# Editing an antibody Fv against a GIY-YIG nuclease family protein

The target is a GIY-YIG nuclease family protein: MGYVYLILEGNIHGEELYKIGITKNDPQLRVKQLQTGNPNQVSLLHAYESKNYKKVEQWMHRKHAQSKTLAKNEWFNLTDEQVFSFIEDCKEADKTISFLLETNPFFN

The starting Fv, numbered sequentially along each chain, is: VH: QVQLQQSGPELVRPGVSVKISCKGSGYNFTEGYNHWVKQSHAESLEWIGVIYLDTGETNYNQKFKDKATMTVDISSSTAYLELARLTSEDSAIYYCARSRKNKRSMYYWGQGTLVTVSS VL: DIVMTQTPKFLLVSAGDKVTITCKASQSVSVFVTWYQQKPGQSPKLLIYYPSMRAAGVPDRFTGSGYGTDFTFTISTVQAEDLAVYFCQQQMSDSHTFGGGTKVEIK

The predicted pose of the binder on its target:
Amino acid sequence: MGYVYLILEGNIHGEELYKIGITKNDPQLRVKQLQTGNPNQVSLLHAYESKNYKKVEQWMHRKHAQSKTLAKNEWFNLTDEQVFSFIEDCKEADKTISFLLETNPFFN
Amino acid sequence: QVQLQQSGPELVRPGVSVKISCKGSGYNFTEGYNHWVKQSHAESLEWIGVIYLDTGETNYNQKFKDKATMTVDISSSTAYLELARLTSEDSAIYYCARSRKNKRSMYYWGQGTLVTVSS
Amino acid sequence: DIVMTQTPKFLLVSAGDKVTITCKASQSVSVFVTWYQQKPGQSPKLLIYYPSMRAAGVPDRFTGSGYGTDFTFTISTVQAEDLAVYFCQQQMSDSHTFGGGTKVEIK
Repeated sequence: MGYVYLILEGNIHGEELYKIGITKNDPQLRVKQLQTGNPNQVSLLHAYESKNYKKVEQWMHRKHAQSKTLAKNEWFNLTDEQVFSFIEDCKEADKTISFLLETNPFFN
Repeated sequence: QVQLQQSGPELVRPGVSVKISCKGSGYNFTEGYNHWVKQSHAESLEWIGVIYLDTGETNYNQKFKDKATMTVDISSSTAYLELARLTSEDSAIYYCARSRKNKRSMYYWGQGTLVTVSS
Repeated sequence: DIVMTQTPKFLLVSAGDKVTITCKASQSVSVFVTWYQQKPGQSPKLLIYYPSMRAAGVPDRFTGSGYGTDFTFTISTVQAEDLAVYFCQQQMSDSHTFGGGTKVEIK
């Protein structure tokens, strides 16, 4: 079991970047780690718990690949609609992943 | 520097229409969204709607759908709000405001346009 | 429509006091609450969005928190220049509903 999290970093100019990552621990500990030495405000927006959290994260990275920043890996310039639907999208991905794991022996 | 300059105060009789303007400067006009907000008194703000400047689409608060019409003239970087069939309940300050493309937070606000409807 | 119930309606405080304003949504709005400040004779100004991120240039005495239906805005040490009406807004539904506002006055 682990979490897929969505973290928001805002800079002094009001620019917003979103990190899609994973953790086995409390996602708030991840926020504290990212805040250390970072002058920009960092906040946890969403956390989705799943046994398939690694595959769900990979799915979410592919889903948002066109919004990925060039300068920071795993950071995305998401729209408000993408932020709004994040948990629902994780649930949908998790259902599909679970189905494929049960029915396709080559899916890994 | 981003600026939103609104047209001046309007004093009108009931039943007529008014059209107020919001001219933007200091940014790429189509790289954002224009919102309109009504302030009836110091403690009453109401969101009227948004016009998506990249597509020209509009989304209205249902309460204002038969009252308000939002339009834009891209060549002049000007957004418009038309209010139809005015009554005393339409007397308010009307603000234009701007969010970034694909964002909902209204970072920049015009100075407001006072509309007074009197018999 | 999602109703935003903002309390209190009025605060009379001294400089240096802590100000706490709450908004309760009639249904979940997730993280999509924004806080505005309107000083006398001025347009609203964005202070806080989503619900804890300060807008550019906003002092750190202004903070926001909450999730779902319950949201809190705080001024840790109020200053004379903070005399204003404060509004919350939900930005999740198409009504984009504002709270009823909180007038903060300084003694």

All structures, and the effect of every edit, are inferred from computational predictions rather than measured.

## Trial 1

The edit is heavy lysine 103 to arginine, in CDR-H3. The lysine forms a salt bridge with target Glu16 and a hydrogen bond to the backbone of target Leu78.

Predicted binding is essentially unchanged, and the starting design remains the running best. Arginine keeps both interactions and adds a salt bridge to target Asp80, while heavy Arg104 gains contact with target Phe84. Either positive side chain appears to suit this acidic patch.

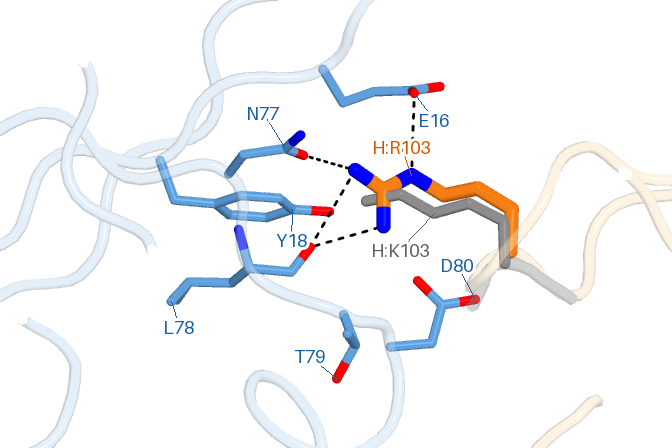
Heavy lysine 103 (gray) to arginine (orange), with target residues including Glu16, Leu78 and Asp80 in blue. Throughout, dashed lines are the polar contacts of just the one model drawn; the description keeps to bonds found in a majority of the models.

## Trial 2

Light serine 30, a CDR-L1 residue that only grazes target His46, changes to glutamine.

The variant comes out ahead in the prediction and becomes the running best. Gln30 rests against target His46 and hydrogen bonds to the backbone of target Phe84. The longer side chain probably carries a polar group to a partner beyond serine's reach.

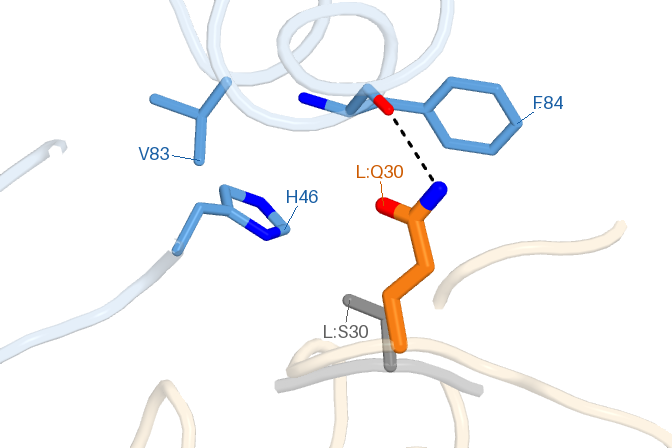
Light serine 30 to glutamine, beside target His46, Val83 and Phe84.

## Trial 3

Two edits come together: heavy asparagine 102 to glycine in CDR-H3 and light methionine 92 to alanine in CDR-L3. The asparagine lies against target Thr79 and shares a backbone-to-backbone hydrogen bond with target Asp80. The methionine contacts target Phe84.

Predicted affinity rises sharply, and both edits are carried forward. Gly102 gives up the Thr79 contact but keeps the backbone bond, and Ala92 still reaches Phe84. Elsewhere, heavy Tyr107 settles against target Ile12 and His13, and light Tyr49 bonds to the backbone of that isoleucine. Smaller side chains may let the loops seat better, though neither edit can be credited alone.

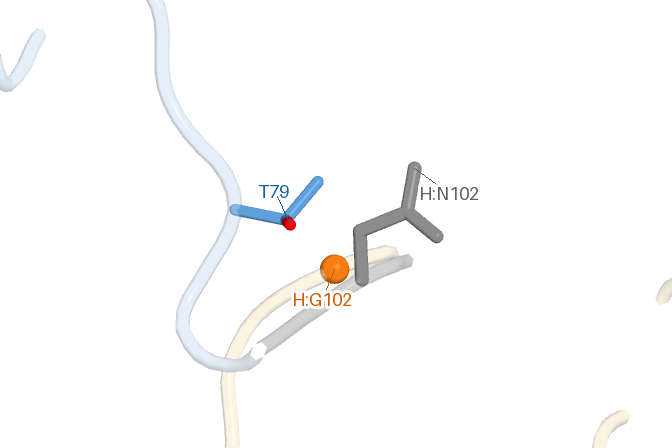
Heavy asparagine 102 to glycine, beside target Thr79.

## Trial 4

In CDR-L2, light tyrosine 50 changes to tryptophan and light alanine 55 to serine. The tyrosine contacts target Leu8 and Asp80, hydrogen bonding to the latter, while the alanine just brushes target Ile12.

The pair is predicted to weaken binding and is dropped. Trp50 lies against target Asp80, Val83 and Phe84, without the Leu8 contact or the hydrogen bond, and Ser55 makes no lasting contact. Heavy Tyr107's packing and light Gln30's hydrogen bond also disappear. The bulkier ring may disturb the fit, although its effect is not isolated.

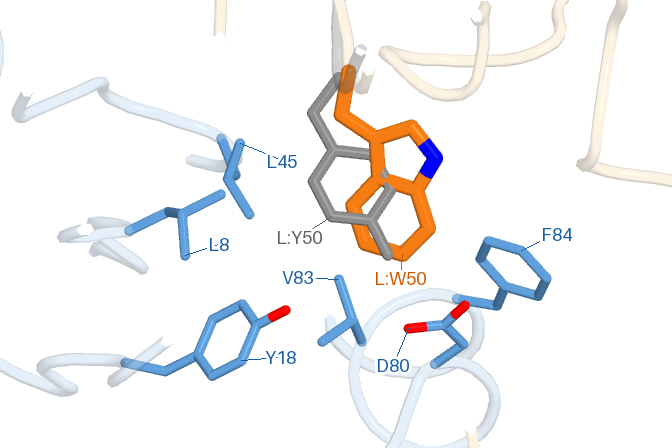
Light tyrosine 50 to tryptophan, among target Leu8, Asp80, Val83 and Phe84.

## Trial 5

This trial combines light tyrosine 50 to arginine with light arginine 54 to leucine. Tyr50 engages target Leu8 and Asp80, and Arg54 bonds through its backbone to target Gln41.

The prediction is about level, so the running best stands. Arg50 keeps the Leu8 contact and forms a salt bridge with Asp80, plausibly covering both of tyrosine's roles. Leu54 retains the Gln41 bond, which needs no particular side chain. Light Ser52 gains a bond to the same glutamine, while some CDR-H3 contacts are lost.

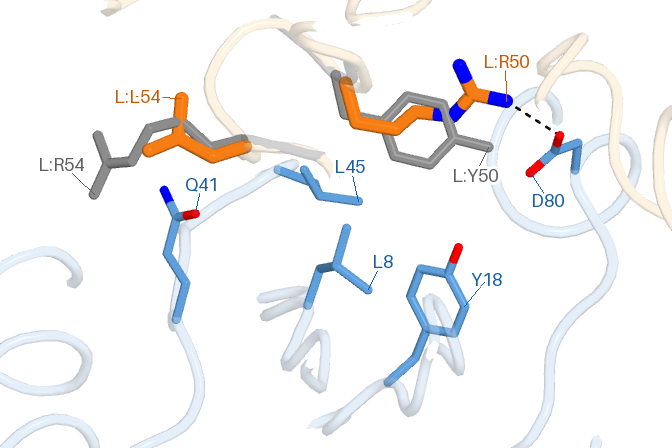
Light tyrosine 50 to arginine and light arginine 54 to leucine, near target Leu8, Gln41 and Asp80.

## Trial 6

The edit is heavy tyrosine 108 to arginine, in CDR-H3. The tyrosine leans on target His13 and hydrogen bonds to it.

Predicted affinity holds steady, and the edit is not kept. Arg108 only skims His13, and heavy Arg104 loses contact with target Phe84. The tyrosine's interactions therefore seem to contribute little.

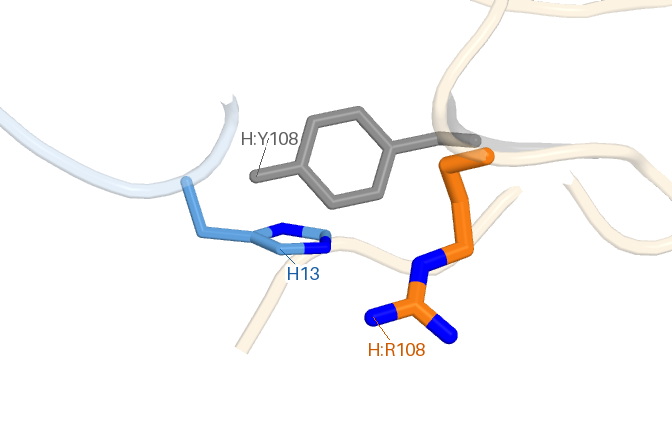
Heavy tyrosine 108 to arginine, beside target His13.

## Trial 7

Heavy serine 105 changes to tryptophan and light glutamine 30 to phenylalanine. The serine, in CDR-H3, touches target Ile12. The glutamine contacts target His46 and Phe84 and bonds to the latter's backbone.

This variant is predicted to bind much more weakly and is discarded. Phe30 keeps the packing, but its side chain cannot make the hydrogen bond. Trp105 lies against target Glu16, which loses its salt bridge to heavy Lys103, and heavy Arg104 and Tyr107 each lose packing. Crowding near the acid, the missing hydrogen bond, or both could be responsible.

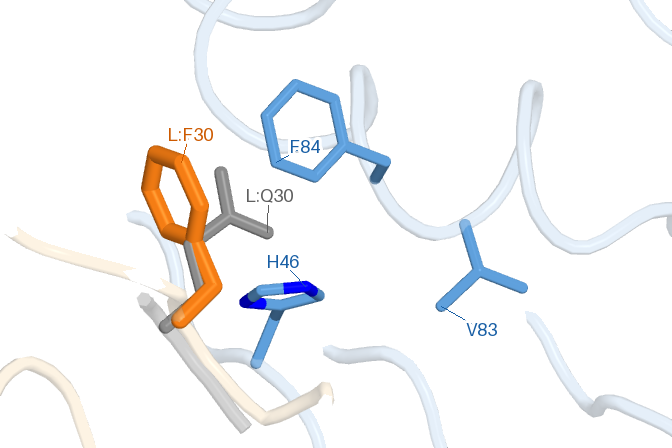
Light glutamine 30 to phenylalanine, beside target His46, Val83 and Phe84.

## Trial 8

Heavy lysine 103 to arginine is now paired with light proline 51 to glycine. In the running best, the lysine engages target Glu16, Tyr18, Leu78 and Asp80. The proline, in CDR-L2, has no stable target contact.

The edits are predicted to strengthen binding, and both enter the running best. Arg103 moves its salt bridge from Glu16 to Asp80, keeps the hydrogen bonds to Tyr18 and Leu78, and packs against Tyr18. Gly51 stays off the target, but its neighbours gain: light Tyr50 packs against and bonds to target Tyr18, and the light Ser52 backbone bonds to target Gln41. Since arginine alone is neutral in trial 1, a more flexible CDR-L2 is a plausible cause.

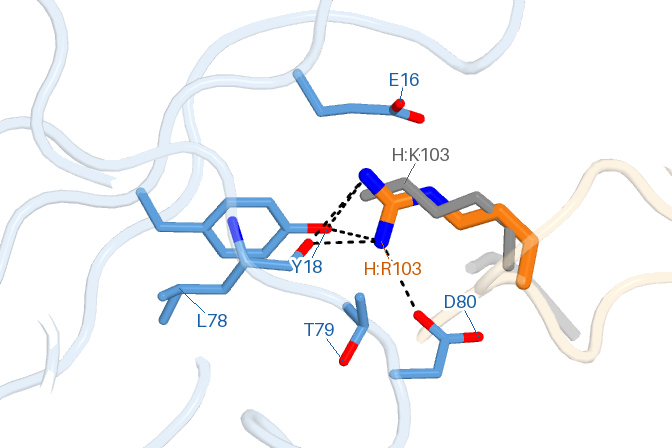
Heavy lysine 103 to arginine, among target Glu16, Tyr18, Leu78 and Asp80.

## Trial 9

Heavy glycine 56, in CDR-H2 and without a regular partner on the target, changes to arginine.

Predicted binding stays about the same, and glycine is retained. The arginine finds no partner either, so its charge is probably too distant to exploit the target's acids.

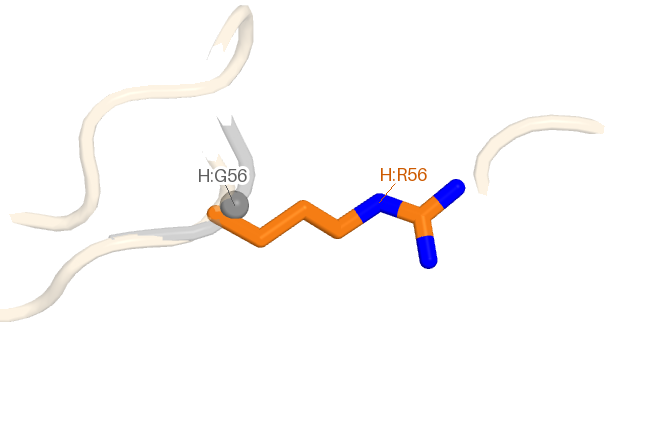
Heavy glycine 56 to arginine, with no target residue close enough to draw.

## Trial 10

The edits are heavy tyrosine 52 to lysine in CDR-H2 and light aspartate 94 to glycine in CDR-L3. Neither original residue consistently touches the target.

The variant comes out behind in the prediction and is set aside. The new residues also stay off the target, but CDR-H3 contacts shift. Heavy Gly102 loses its backbone bond to target Asp80 and heavy Arg103 leaves target Tyr18, although the loop gains salt bridges to target Asp80 and Glu81. The effect is presumably indirect, since contacts at the edited positions do not explain it.

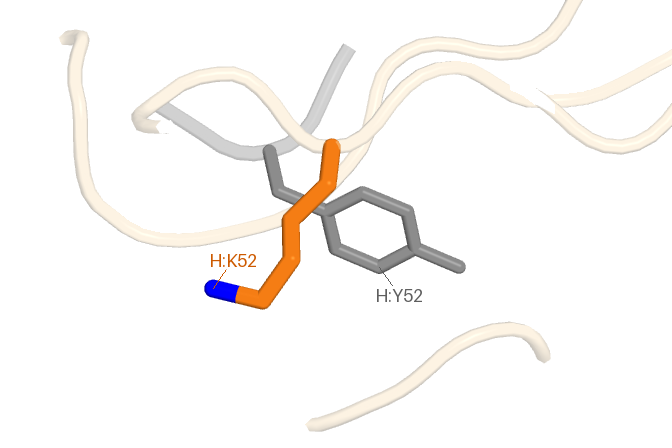
Heavy tyrosine 52 to lysine, with no target residue in drawing range.

## Trial 11

Heavy methionine 106 changes to phenylalanine. Although in CDR-H3, the methionine makes no lasting target contact.

Predicted affinity is little altered, and the running best stands. Phe106 also stays clear of the target, and the position seems to accept either hydrophobic side chain.

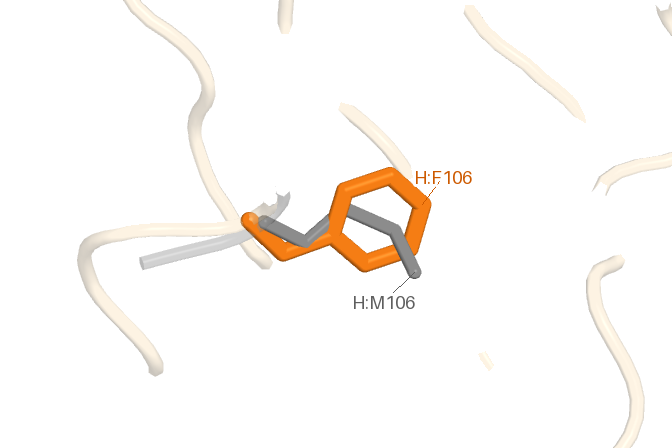
Heavy methionine 106 to phenylalanine, with no target residue near enough to show.

## Trial 12

The edit is light histidine 96 to tyrosine, at a CDR-L3 position that does not engage the target.

The variant ties with the running best in the prediction and is not adopted. The larger ring creates no stable contact, which probably explains the tie.

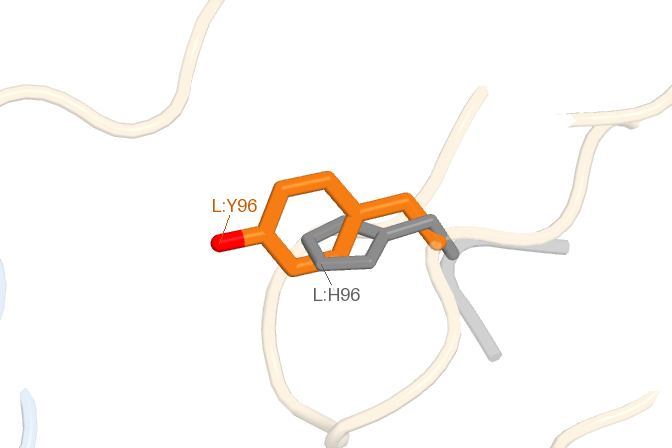
Light histidine 96 to tyrosine, with no target residue close enough to appear.

## Trial 13

Heavy arginine 103 reverts to lysine. The arginine contacts target Tyr18, the Leu78 backbone and Asp80.

Predicted binding is comparable, and arginine stays. Lysine keeps the hydrogen bonds to Tyr18 and Leu78 and pairs with target Glu16 instead of Asp80. The two basic residues again look interchangeable, which points to light Gly51 as the main source of the gain in trial 8.

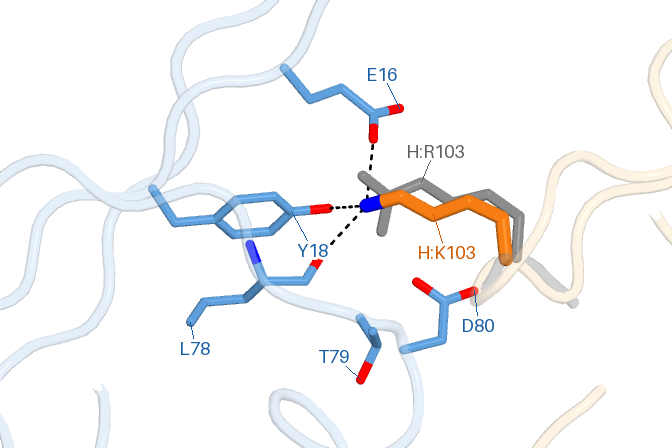
Heavy arginine 103 to lysine, among target Glu16, Tyr18, Leu78 and Asp80.

## Trial 14

Heavy leucine 53 to proline, in CDR-H2, accompanies light histidine 96 to tyrosine. Neither original residue holds a target contact.

The prediction shows no clear difference, and neither edit is kept. Both replacements remain outside the interface, where even proline's backbone constraint appears tolerable at this position.

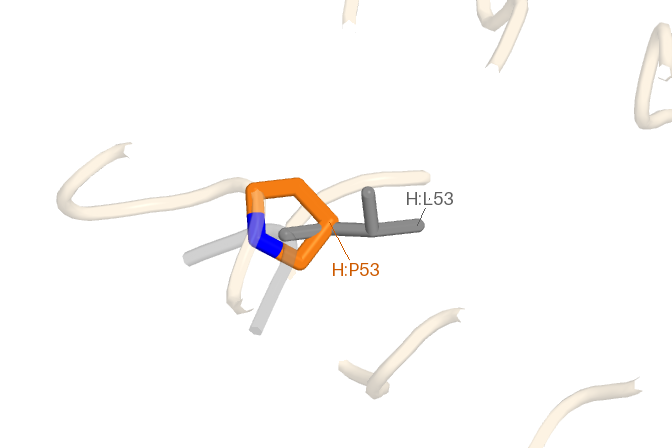
Heavy leucine 53 to proline, with no target residue within drawing distance.

## Trial 15

Heavy tyrosine 108 changes to valine. In the current running best, this tyrosine no longer contacts the target reliably.

Predicted affinity remains level, so tyrosine stays. Valine makes no stable contact, though heavy Arg103 gains packing with target Asp80 and light Leu46 with target Ile12. As in trial 6, the ring seems dispensable.

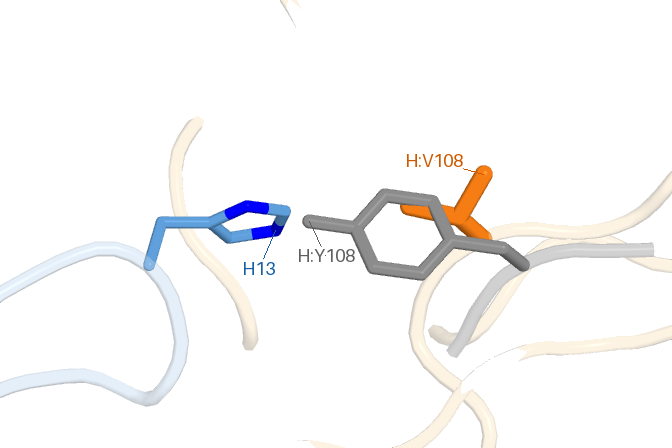
Heavy tyrosine 108 to valine, near target His13.

## Trial 16

Light tyrosine 50 changes to asparagine and light alanine 92 to serine. The tyrosine now sits among target Leu8, Tyr18, Leu45, Asp80 and Val83, hydrogen bonding to Tyr18 and Asp80. The alanine only grazes target Phe84.

Predicted affinity falls steeply, and the pair is rejected. Asn50 scarcely reaches Leu8, Tyr18 and Leu45 and makes neither bond, while Ser92 rests against Phe84. Heavy Arg103 also loses its bond to target Tyr18, and heavy Arg104 its contact with target Phe84. Asparagine is probably too short to fill the site, although the serine may contribute.

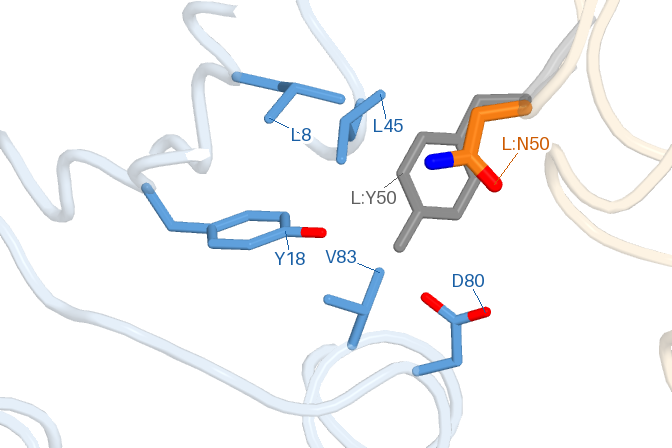
Light tyrosine 50 to asparagine, among target Leu8, Tyr18, Leu45, Asp80 and Val83.

## Final design and target preferences

The overall best is the design from trial 8, predicted to bind far more tightly than the start. It carries heavy Gly102 and Arg103 and light Gln30, Gly51 and Ala92.

Its sequence is: VH: QVQLQQSGPELVRPGVSVKISCKGSGYNFTEGYNHWVKQSHAESLEWIGVIYLDTGETNYNQKFKDKATMTVDISSSTAYLELARLTSEDSAIYYCARSRKGRRSMYYWGQGTLVTVSS VL: DIVMTQTPKFLLVSAGDKVTITCKASQSVQVFVTWYQQKPGQSPKLLIYYGSMRAAGVPDRFTGSGYGTDFTFTISTVQAEDLAVYFCQQQASDSHTFGGGTKVEIK

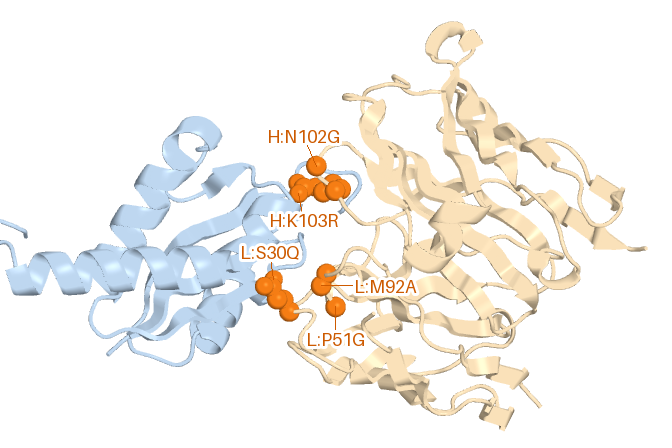
The final complex, with the target pale blue, the binder pale orange and side chains that differ from the start as orange spheres.

The predictions favor a basic CDR-H3 against the target's acidic patch. Heavy 103 takes lysine or arginine, heavy Arg104 pairs with target Glu81, and the backbone at heavy 102 bonds to target Asp80. Small residues at heavy 102 and light 92 are favored as a pair.

On the light chain, position 50 appears to need a side chain that both reaches target Leu8 and makes a polar bond to target Asp80, as tyrosine and arginine do. Glycine is favored over proline at light 51, and glutamine at light 30 supplies a hydrogen bond to the target backbone. Light Val31, Phe32 and Met53 cover the target's hydrophobic Leu8, Leu45, Val83 and Phe84, while light Tyr49, Ser52 and Tyr67 add hydrogen bonds, though no trial varies these positions.

The predictions disfavor variants with tryptophan or asparagine at light 50, phenylalanine at light 30 with tryptophan at heavy 105, or lysine at heavy 52 with glycine at light 94. Each of these cautions rests on paired edits.